Interviewer: The target is a bacterial NTP pyrophosphohydrolase, with the sequence MEENYIKRIRSLVGNEYIMVNATAVVIVNDSGEVLLEKRSDNNLWGLPGGLMELNETIKEAAIREVKEETNLDVCLTRFIGVFSNPFMRWKELDYAKVFTFAFTAKVIGGELKINDHESLEMKYFAYEELPPLHSIDTIEIIEQYYNFNKIMIEGEIYDG

The starting minibinder is MKAEDRLVRLVEEEAKKDPRIAKVLKQVLEYAEVQAAEEPDEERREEEFERALDFAKRMVKRRR

Modelled complex:
């Protein structure tokens, strides 16, 4: 099935170091608090998002992942940037370089609830009270949203 | 000097200068400490702190 692209690639190449794409979405409430999910794999907090599949655009993937994980319907409002992690560990997948496309979004429907087994808890946090985050990319994305109004490409501000 | 000690020192020094950067640097340190606690191999623990230190330095430069 095409919606499980990473499993298919792993069946072909095993544990080789591969490159994949993911999305992350900054969702804020009217108070400006950011929605985070506590991850079951490490008990650290991250943004809604996940790996892209072949038969969707980047924006479609971002919206789909939010719906799947949080039950929220969103529209994307701003592109934050592209972030890379050269050494992502993922349970059964082990080892991949991940490019993450990050967006901001507004909720347009649905009601927040935990929709999958990979999330232990979901909660809005004020920027001043952020919990421990699961990746440097997540830290950078959130910082970019709150404190910088420019697109970021792999650690550099895009001013082009 | 070990990357952890360098990161702690950087966080302490820069936090005195700017409260906004202090928050980001504290997040970076907390991330690194949690990752290192899960890693039994000393070399890999050092690598986690090296990556965190490099990121922290970038955040400091970005604020200047």
């Amino acid at each position: 099935m095409e919606e499980n692209y990473i499993k298919r690639i792993r069946s072909l190449v095993g544990n080789e170091y591969i490159m994949v794409n993911a999305t992350a979405v900054v969702i804020v409430n009217d108070s400006g608090e950011v929605l985070l999910e506590k991850r079951s794999d490490n008990n650290l907090w991250g943004l809604p998002g996940g790996l892209m599949e072949l038969n969707e655009t980047i924006k479609e993937a971002a919206i789909r992942e939010v719906k799947e994980e949080t039950n929220l319907d969103v529209c994307l409002t701003r592109f934050i940037g592209v972030f890379s992690n050269p050494f992502m560990r993922w349970k059964e997948l082990d080892y991949a370089k991940v490019f993450t496309f990050a967006f901001t979004a507004k909720v347009i429907g649905g009601e927040l609830k935990i929709n999958d087994h990979e999330s232990l808890e979901m909660k809005y946090f004020a920027y001043e009270e952020l919990p421990p985050l699961h990746s440097i990319d997540t830290i950078e994305i959130i910082e970019q949203y709150y404190n910088f109004n420019k697109i970021m490409i792999e650690g550099e501000i895009y001013d082009g | 000097m070990k990357a952890e000690d360098r990161l702690v020192r950087l966080v302490e020094e820069e936090a005195k200068k700017d409260p906004r950067i202090a928050k980001v640097l504290k997040q970076v340190l907390e991330y690194a400490e949690v990752q290192a606690a899960e890693e039994p191999d000393e070399e890999r623990r050092e690598e986690e702190f090296e990556r965190a230190l490099d990121f922290a330095k970038r955040m400091v430069k970005r604020r200047r």

Designer: All structures and binding effects here are computed rather than measured, and may be mistaken.

Interviewer: The first candidate is Q27N+F55V+R64Q. Binder Gln27 hydrogen-bonds to the target backbone at Leu130 and Pro131, Phe55 lies against target Ile136, Ile139 and Glu140, and Arg64 has no lasting contact. What happens?

Designer: Predicted affinity is about the same, so the starting design remains the baseline. Asn27 only grazes the target and Val55 gives up Ile139, but binder Met59 now reaches that residue, perhaps compensating.

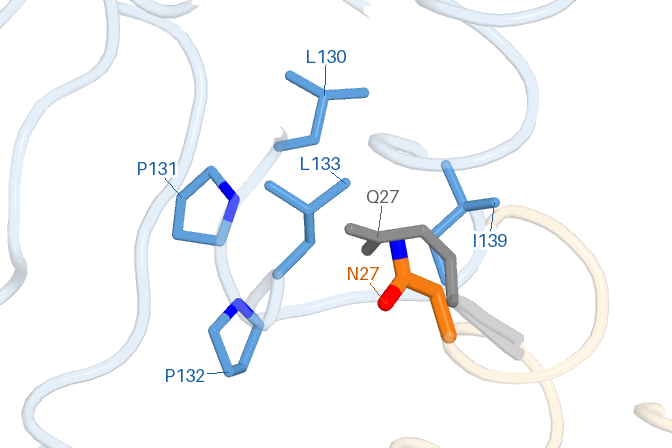
Q27N beside target Leu130, Pro131, Leu133 and Ile139, with the old side chain gray, the new one orange and target residues blue. These views use one predicted model apiece and draw its polar contacts as dashes; the discussion ignores those that don't recur across predictions.

Interviewer: What about R20T? This loop arginine just brushes target Asn147.

Designer: Predicted binding holds level, and the baseline stays. Thr20 makes no lasting contact, and the arginine side chain was probably contributing little.

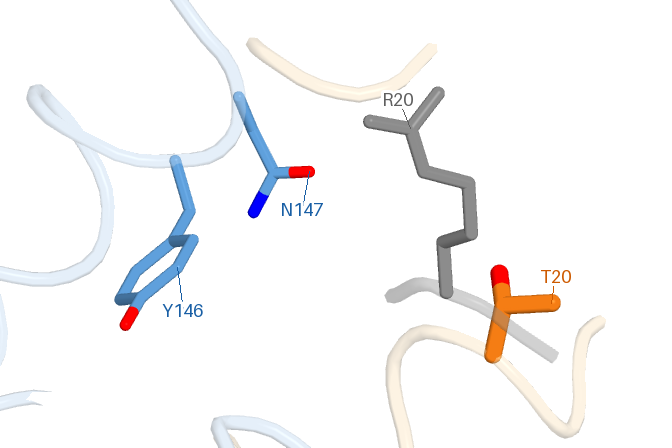
R20T near target Tyr146 and Asn147.

Interviewer: Next is V24L+E47R+F55V. Val24, in binder helix 2, touches target Glu143. In helix 3, Glu47 is clear of the target, while Phe55 covers its Ile136, Ile139 and Glu140.

Designer: That brings a large predicted gain and becomes the baseline. Leu24 reaches target Tyr127 and Ile139 as well as Glu143, Val55 keeps only Ile136, and Arg47 makes no contact. Binder Arg20 adds a backbone hydrogen bond to target Tyr127, and Arg62 a salt bridge to target Glu143. The longer leucine plausibly fills a hydrophobic patch, though no single mutation can take the credit.

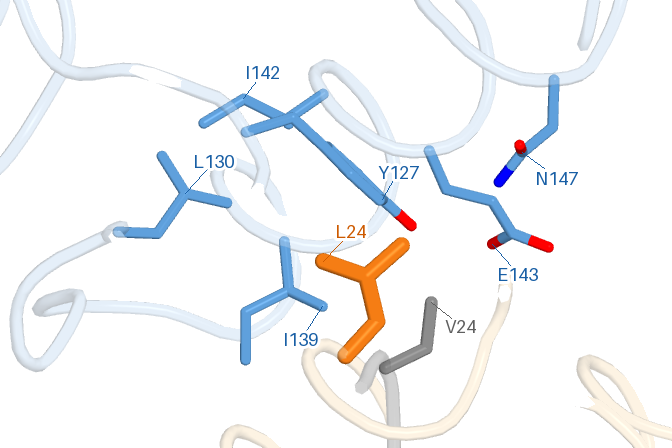
V24L among target Tyr127, Ile139 and Glu143.

Interviewer: And R20P+E30Q+V55Y? Arg20 has that backbone bond, Glu30 rests on target Pro132, and Val55 on target Ile136.

Designer: It is predicted to weaken binding severely and is dropped. No reliable bound arrangement emerges, so contacts cannot explain it. Proline may distort the loop, or tyrosine may crowd the interface.

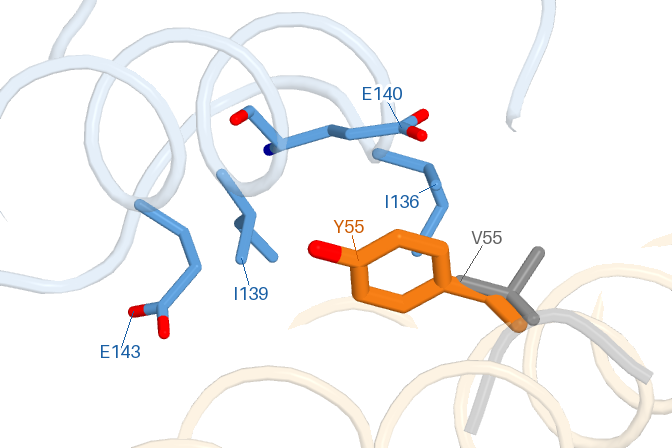
V55Y near target Ile136, Ile139, Glu140 and Glu143.

Interviewer: Now Q27N alone. In the baseline, Gln27 bonds to the target backbone at Pro131 and Leu133, and touches Pro132, Leu133 and Ile139.

Designer: Predicted affinity is higher, and Asn27 is carried forward. It keeps those hydrogen bonds and lets go of Pro132, while binder Lys23 gains contact with target Glu129. A shorter amide may make the same bonds with less flexibility to surrender. Its earlier neutral showing came with different neighbours, so context probably matters.

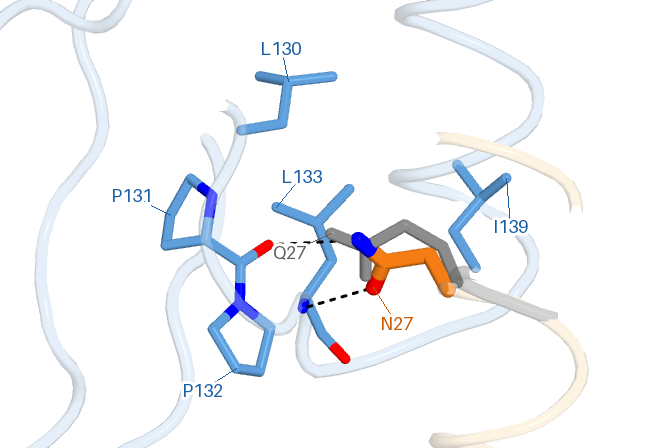
Q27N beside target Pro131, Pro132, Leu133 and Ile139.

Interviewer: How does R44E+R51Q fare? Binder Arg44 has no lasting target contact, and Arg51 skims target Pro86.

Designer: There is no appreciable predicted change, and neither is kept. Neither new side chain engages the target, suggesting these helix 3 positions are peripheral.

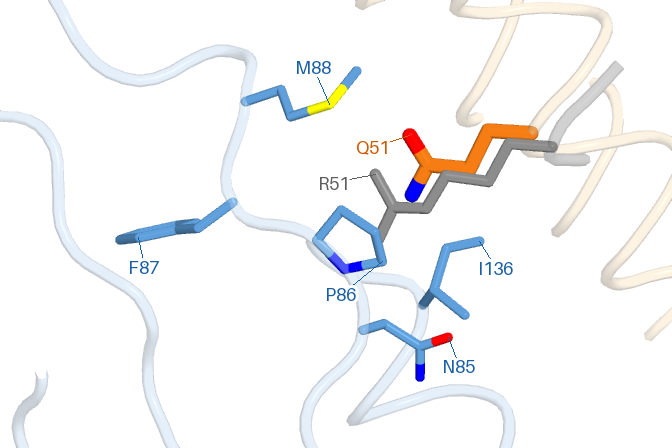
R51Q near target Asn85, Pro86 and Met88.

Interviewer: Consider L24D+V55I. Leu24 sits against target Tyr127, Ile139 and Glu143, and Val55 against target Ile136.

Designer: The predicted loss is large, so the baseline stands. Ile55 still touches Ile136. Asp24 hydrogen-bonds to Tyr127, but leaves Ile139 and puts a negative charge beside Glu143. Binder Arg20 also loses its bonds to target Tyr127, Tyr146 and Asn147. Repulsion and lost hydrophobic contact at 24 are the likelier causes.

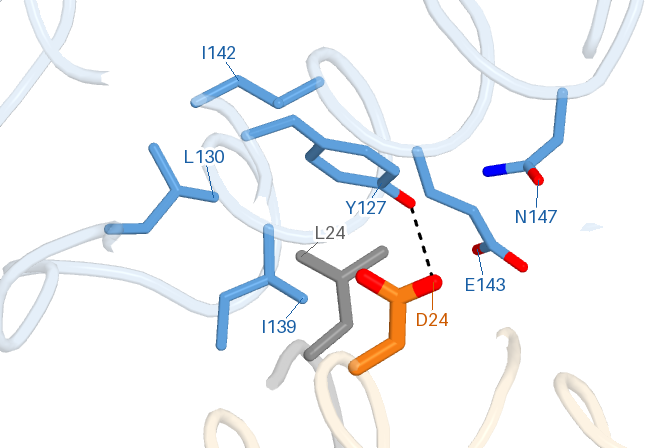
L24D among target Tyr127, Ile139 and Glu143.

Interviewer: What about L24F+E38D? Leu24 has those same partners, and binder Glu38 forms a salt bridge with target Arg89.

Designer: This pair is predicted to impair binding greatly and is set aside. The binder shifts, Phe24 loses Tyr127, and the Arg20 bonds go. Asp38 trades the salt bridge for a backbone hydrogen bond to Arg89. The ring may fit poorly, though the shorter acid could also contribute.

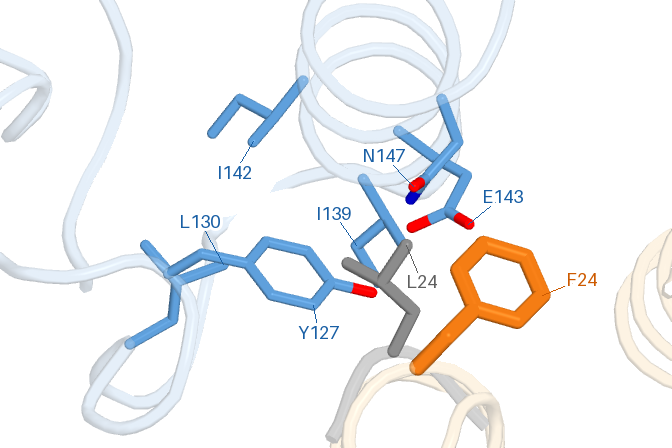
L24F among target Tyr127, Ile139 and Glu143.

Interviewer: Then N27W, replacing the asparagine that bonds to the target backbone at Pro131 and Leu133?

Designer: Predicted affinity is far lower, and Asn27 stays. Trp27 lies against target Pro132, Leu133 and Ile139, but the backbone bonds vanish, as do those from binder Arg20. This loop's exposed backbone seems to need a compact polar partner more than extra hydrophobic surface.

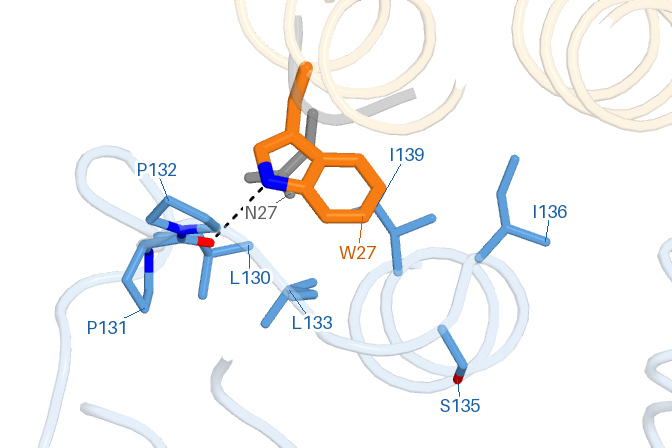
N27W beside target Pro131, Pro132, Leu133 and Ile139.

Interviewer: M59K changes a helix 3 methionine that leans on target Glu143. What follows?

Designer: A large predicted loss, with no dependable placement of the binder, so Met59 is retained. Lysine beside glutamate looks attractive, but the methionine may be partly buried, where a charge is costly. There are no contacts to confirm that.

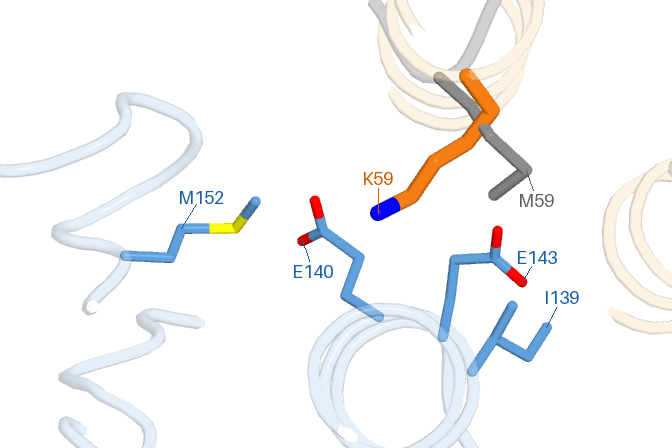
M59K near target Ile139, Glu140 and Glu143.

Interviewer: And L24V+R51M? Leu24 spans target Tyr127, Ile139 and Glu143, while Arg51 hardly meets target Pro86.

Designer: Binding is predicted to weaken sharply, leaving the baseline in place. Met51 gains target Asn85, Pro86 and Ile136, but Val24 keeps only Tyr127, and binder Arg20 loses its bonds. Valine is probably too short to span the patch, although Met51 may share the blame.

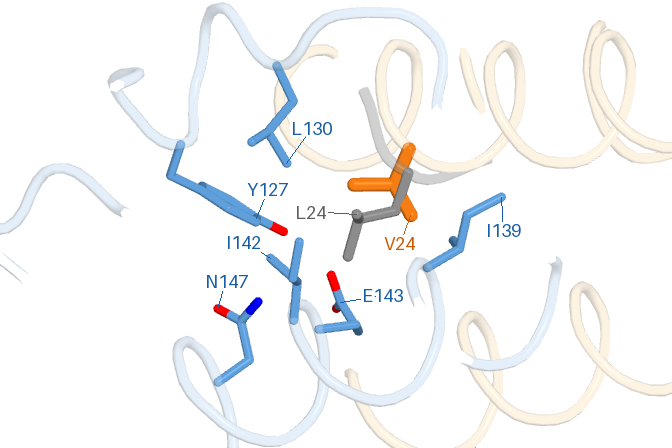
L24V among target Tyr127, Ile139 and Glu143.

Interviewer: Next, K23R+V34H, both in helix 2. Lys23 touches target Glu129 and Leu130, and Val34 has no lasting contact.

Designer: Together they are predicted to strengthen binding and form the new baseline. Arg23 contacts target Glu128 and Leu130 and hydrogen-bonds to the Leu130 backbone, while His34 reaches target Leu44. Either addition might outweigh what is lost, namely binder Asn27's bond to target Leu133 and Arg62's contact with target Ile157.

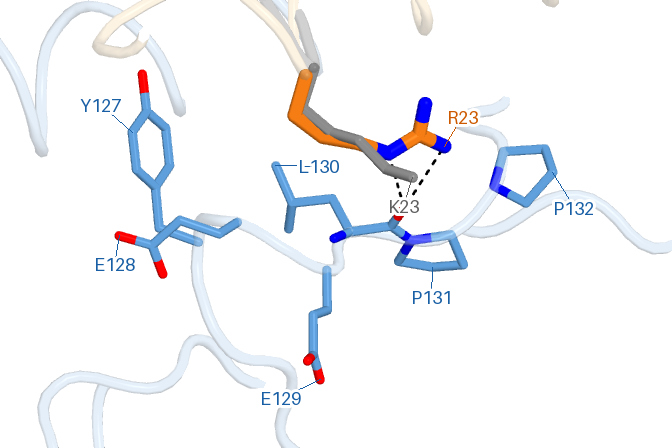
K23R beside target Glu128, Glu129 and Leu130.

Interviewer: What of L24F+E39V+E48V? Leu24 holds its usual patch, loop residue Glu39 is clear of the target, and Glu48 touches target Met88.

Designer: Predicted affinity falls steeply, and none is kept. Neither valine contacts the target. Again Phe24 loses Tyr127 and the binder shifts, here breaking Asn27's bond to target Pro131 and Arg62's salt bridge to target Glu143. The repetition points toward phenylalanine, without isolating it.

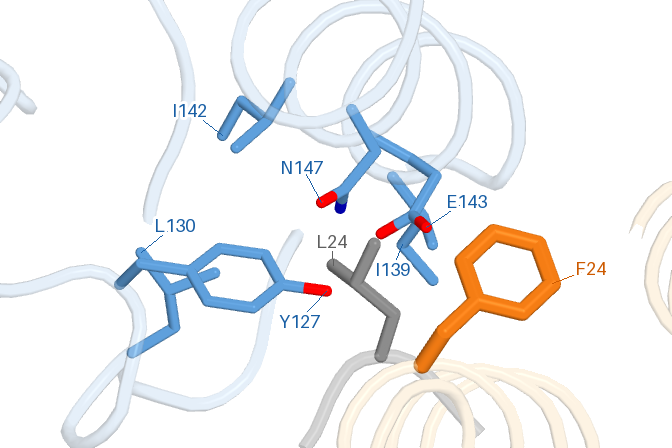
L24F among target Tyr127, Ile139 and Glu143.

Interviewer: How about R23Y? Arg23 lies by target Glu128 and bonds to the backbone of target Leu130.

Designer: That is a predicted loss, so arginine stays. Tyr23 touches target Tyr127 and Glu128 but lacks the Leu130 bond. Although binder Asn27 and Arg62 recover their Leu133 and Ile157 contacts, this acidic target loop apparently prefers a positively charged hydrogen-bond donor.

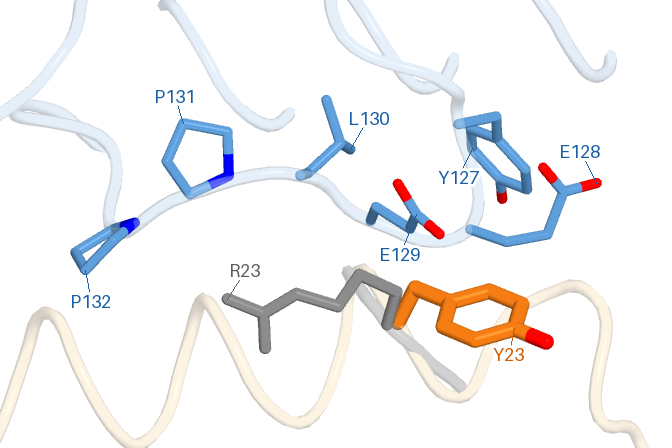
R23Y beside target Tyr127, Glu128 and Leu130.

Interviewer: And E39N, at a binder loop position with no lasting target contact?

Designer: Predicted binding is essentially unchanged, as is the baseline. Asn39 also stays clear of the target, so the charge here seems unimportant.

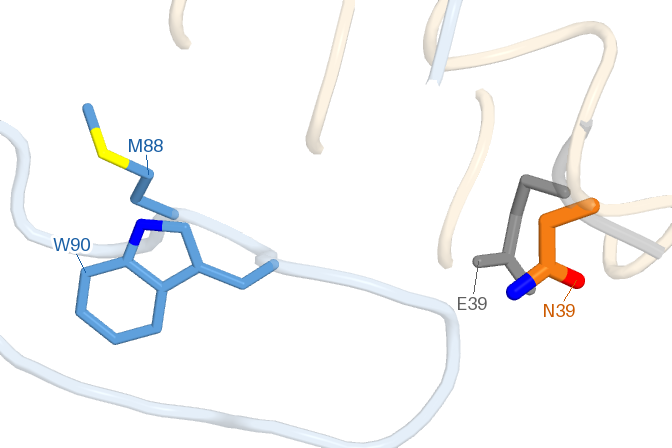
E39N near target Met88 and Trp90.

Interviewer: Take L24S+E38V+V55Y. Leu24 contacts target Tyr127, Ile139 and Glu143, Glu38 grazes target Trp90, and Val55 meets target Ile136.

Designer: These are predicted to impair binding heavily and are discarded. Ser24 hydrogen-bonds to Tyr127 and Glu143 but abandons Ile139, Val38 makes no contact, and Tyr55 spreads onto target Ile139 and Glu140. The binder shifts, and its Arg58 loses a salt bridge to Glu140. The new contacts probably cannot replace leucine's fit, and tyrosine may push the helix aside.

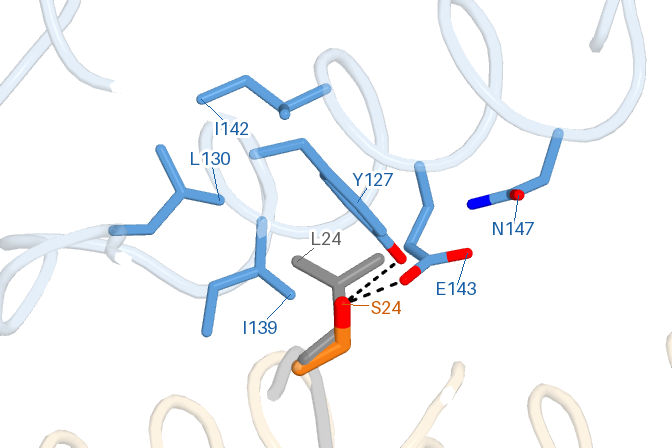
L24S among target Tyr127, Ile139 and Glu143.

Interviewer: Which design comes out best overall?

Designer: The one carrying K23R+V24L+Q27N+V34H+E47R+F55V, with a confidently modelled interface and far higher predicted affinity than the start. Its sequence is MKAEDRLVRLVEEEAKKDPRIARLLKNVLEYAEHQAAEEPDEERREREFERALDVAKRMVKRRR

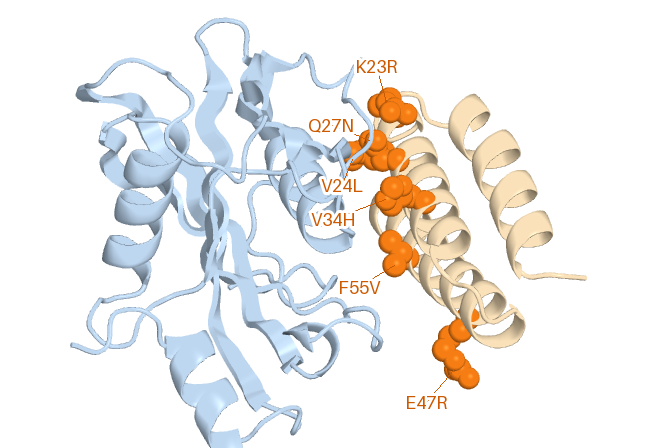
The final complex, with the target pale blue, the binder pale orange and side chains that differ from the start as orange spheres.

Interviewer: What does this target want from a binder?

Designer: The predictions favor a hydrophobic centre with polar anchors around it. Binder Leu24 spans target Tyr127, Ile139 and Glu143, while Val28, Tyr31 and Val55 cover the area around target Ile136 and Ile139, and Met59 rests on Glu143. Along the target's Leu130 and Pro131 backbone, they favor hydrogen-bond donors: arginine at 23 and compact asparagine at 27. Binder Arg58 and Arg62 pair with target Glu140, Arg62 also with Glu143, and His34 adds an edge contact with target Leu44.

They disfavor lysine at 59 and aromatic rings at 23 and 27. Every candidate that replaces Leu24 or puts tyrosine at 55 has much lower predicted affinity, though always alongside other mutations. Binder positions 39, 44 and 51 appear to tolerate the polar swaps tried.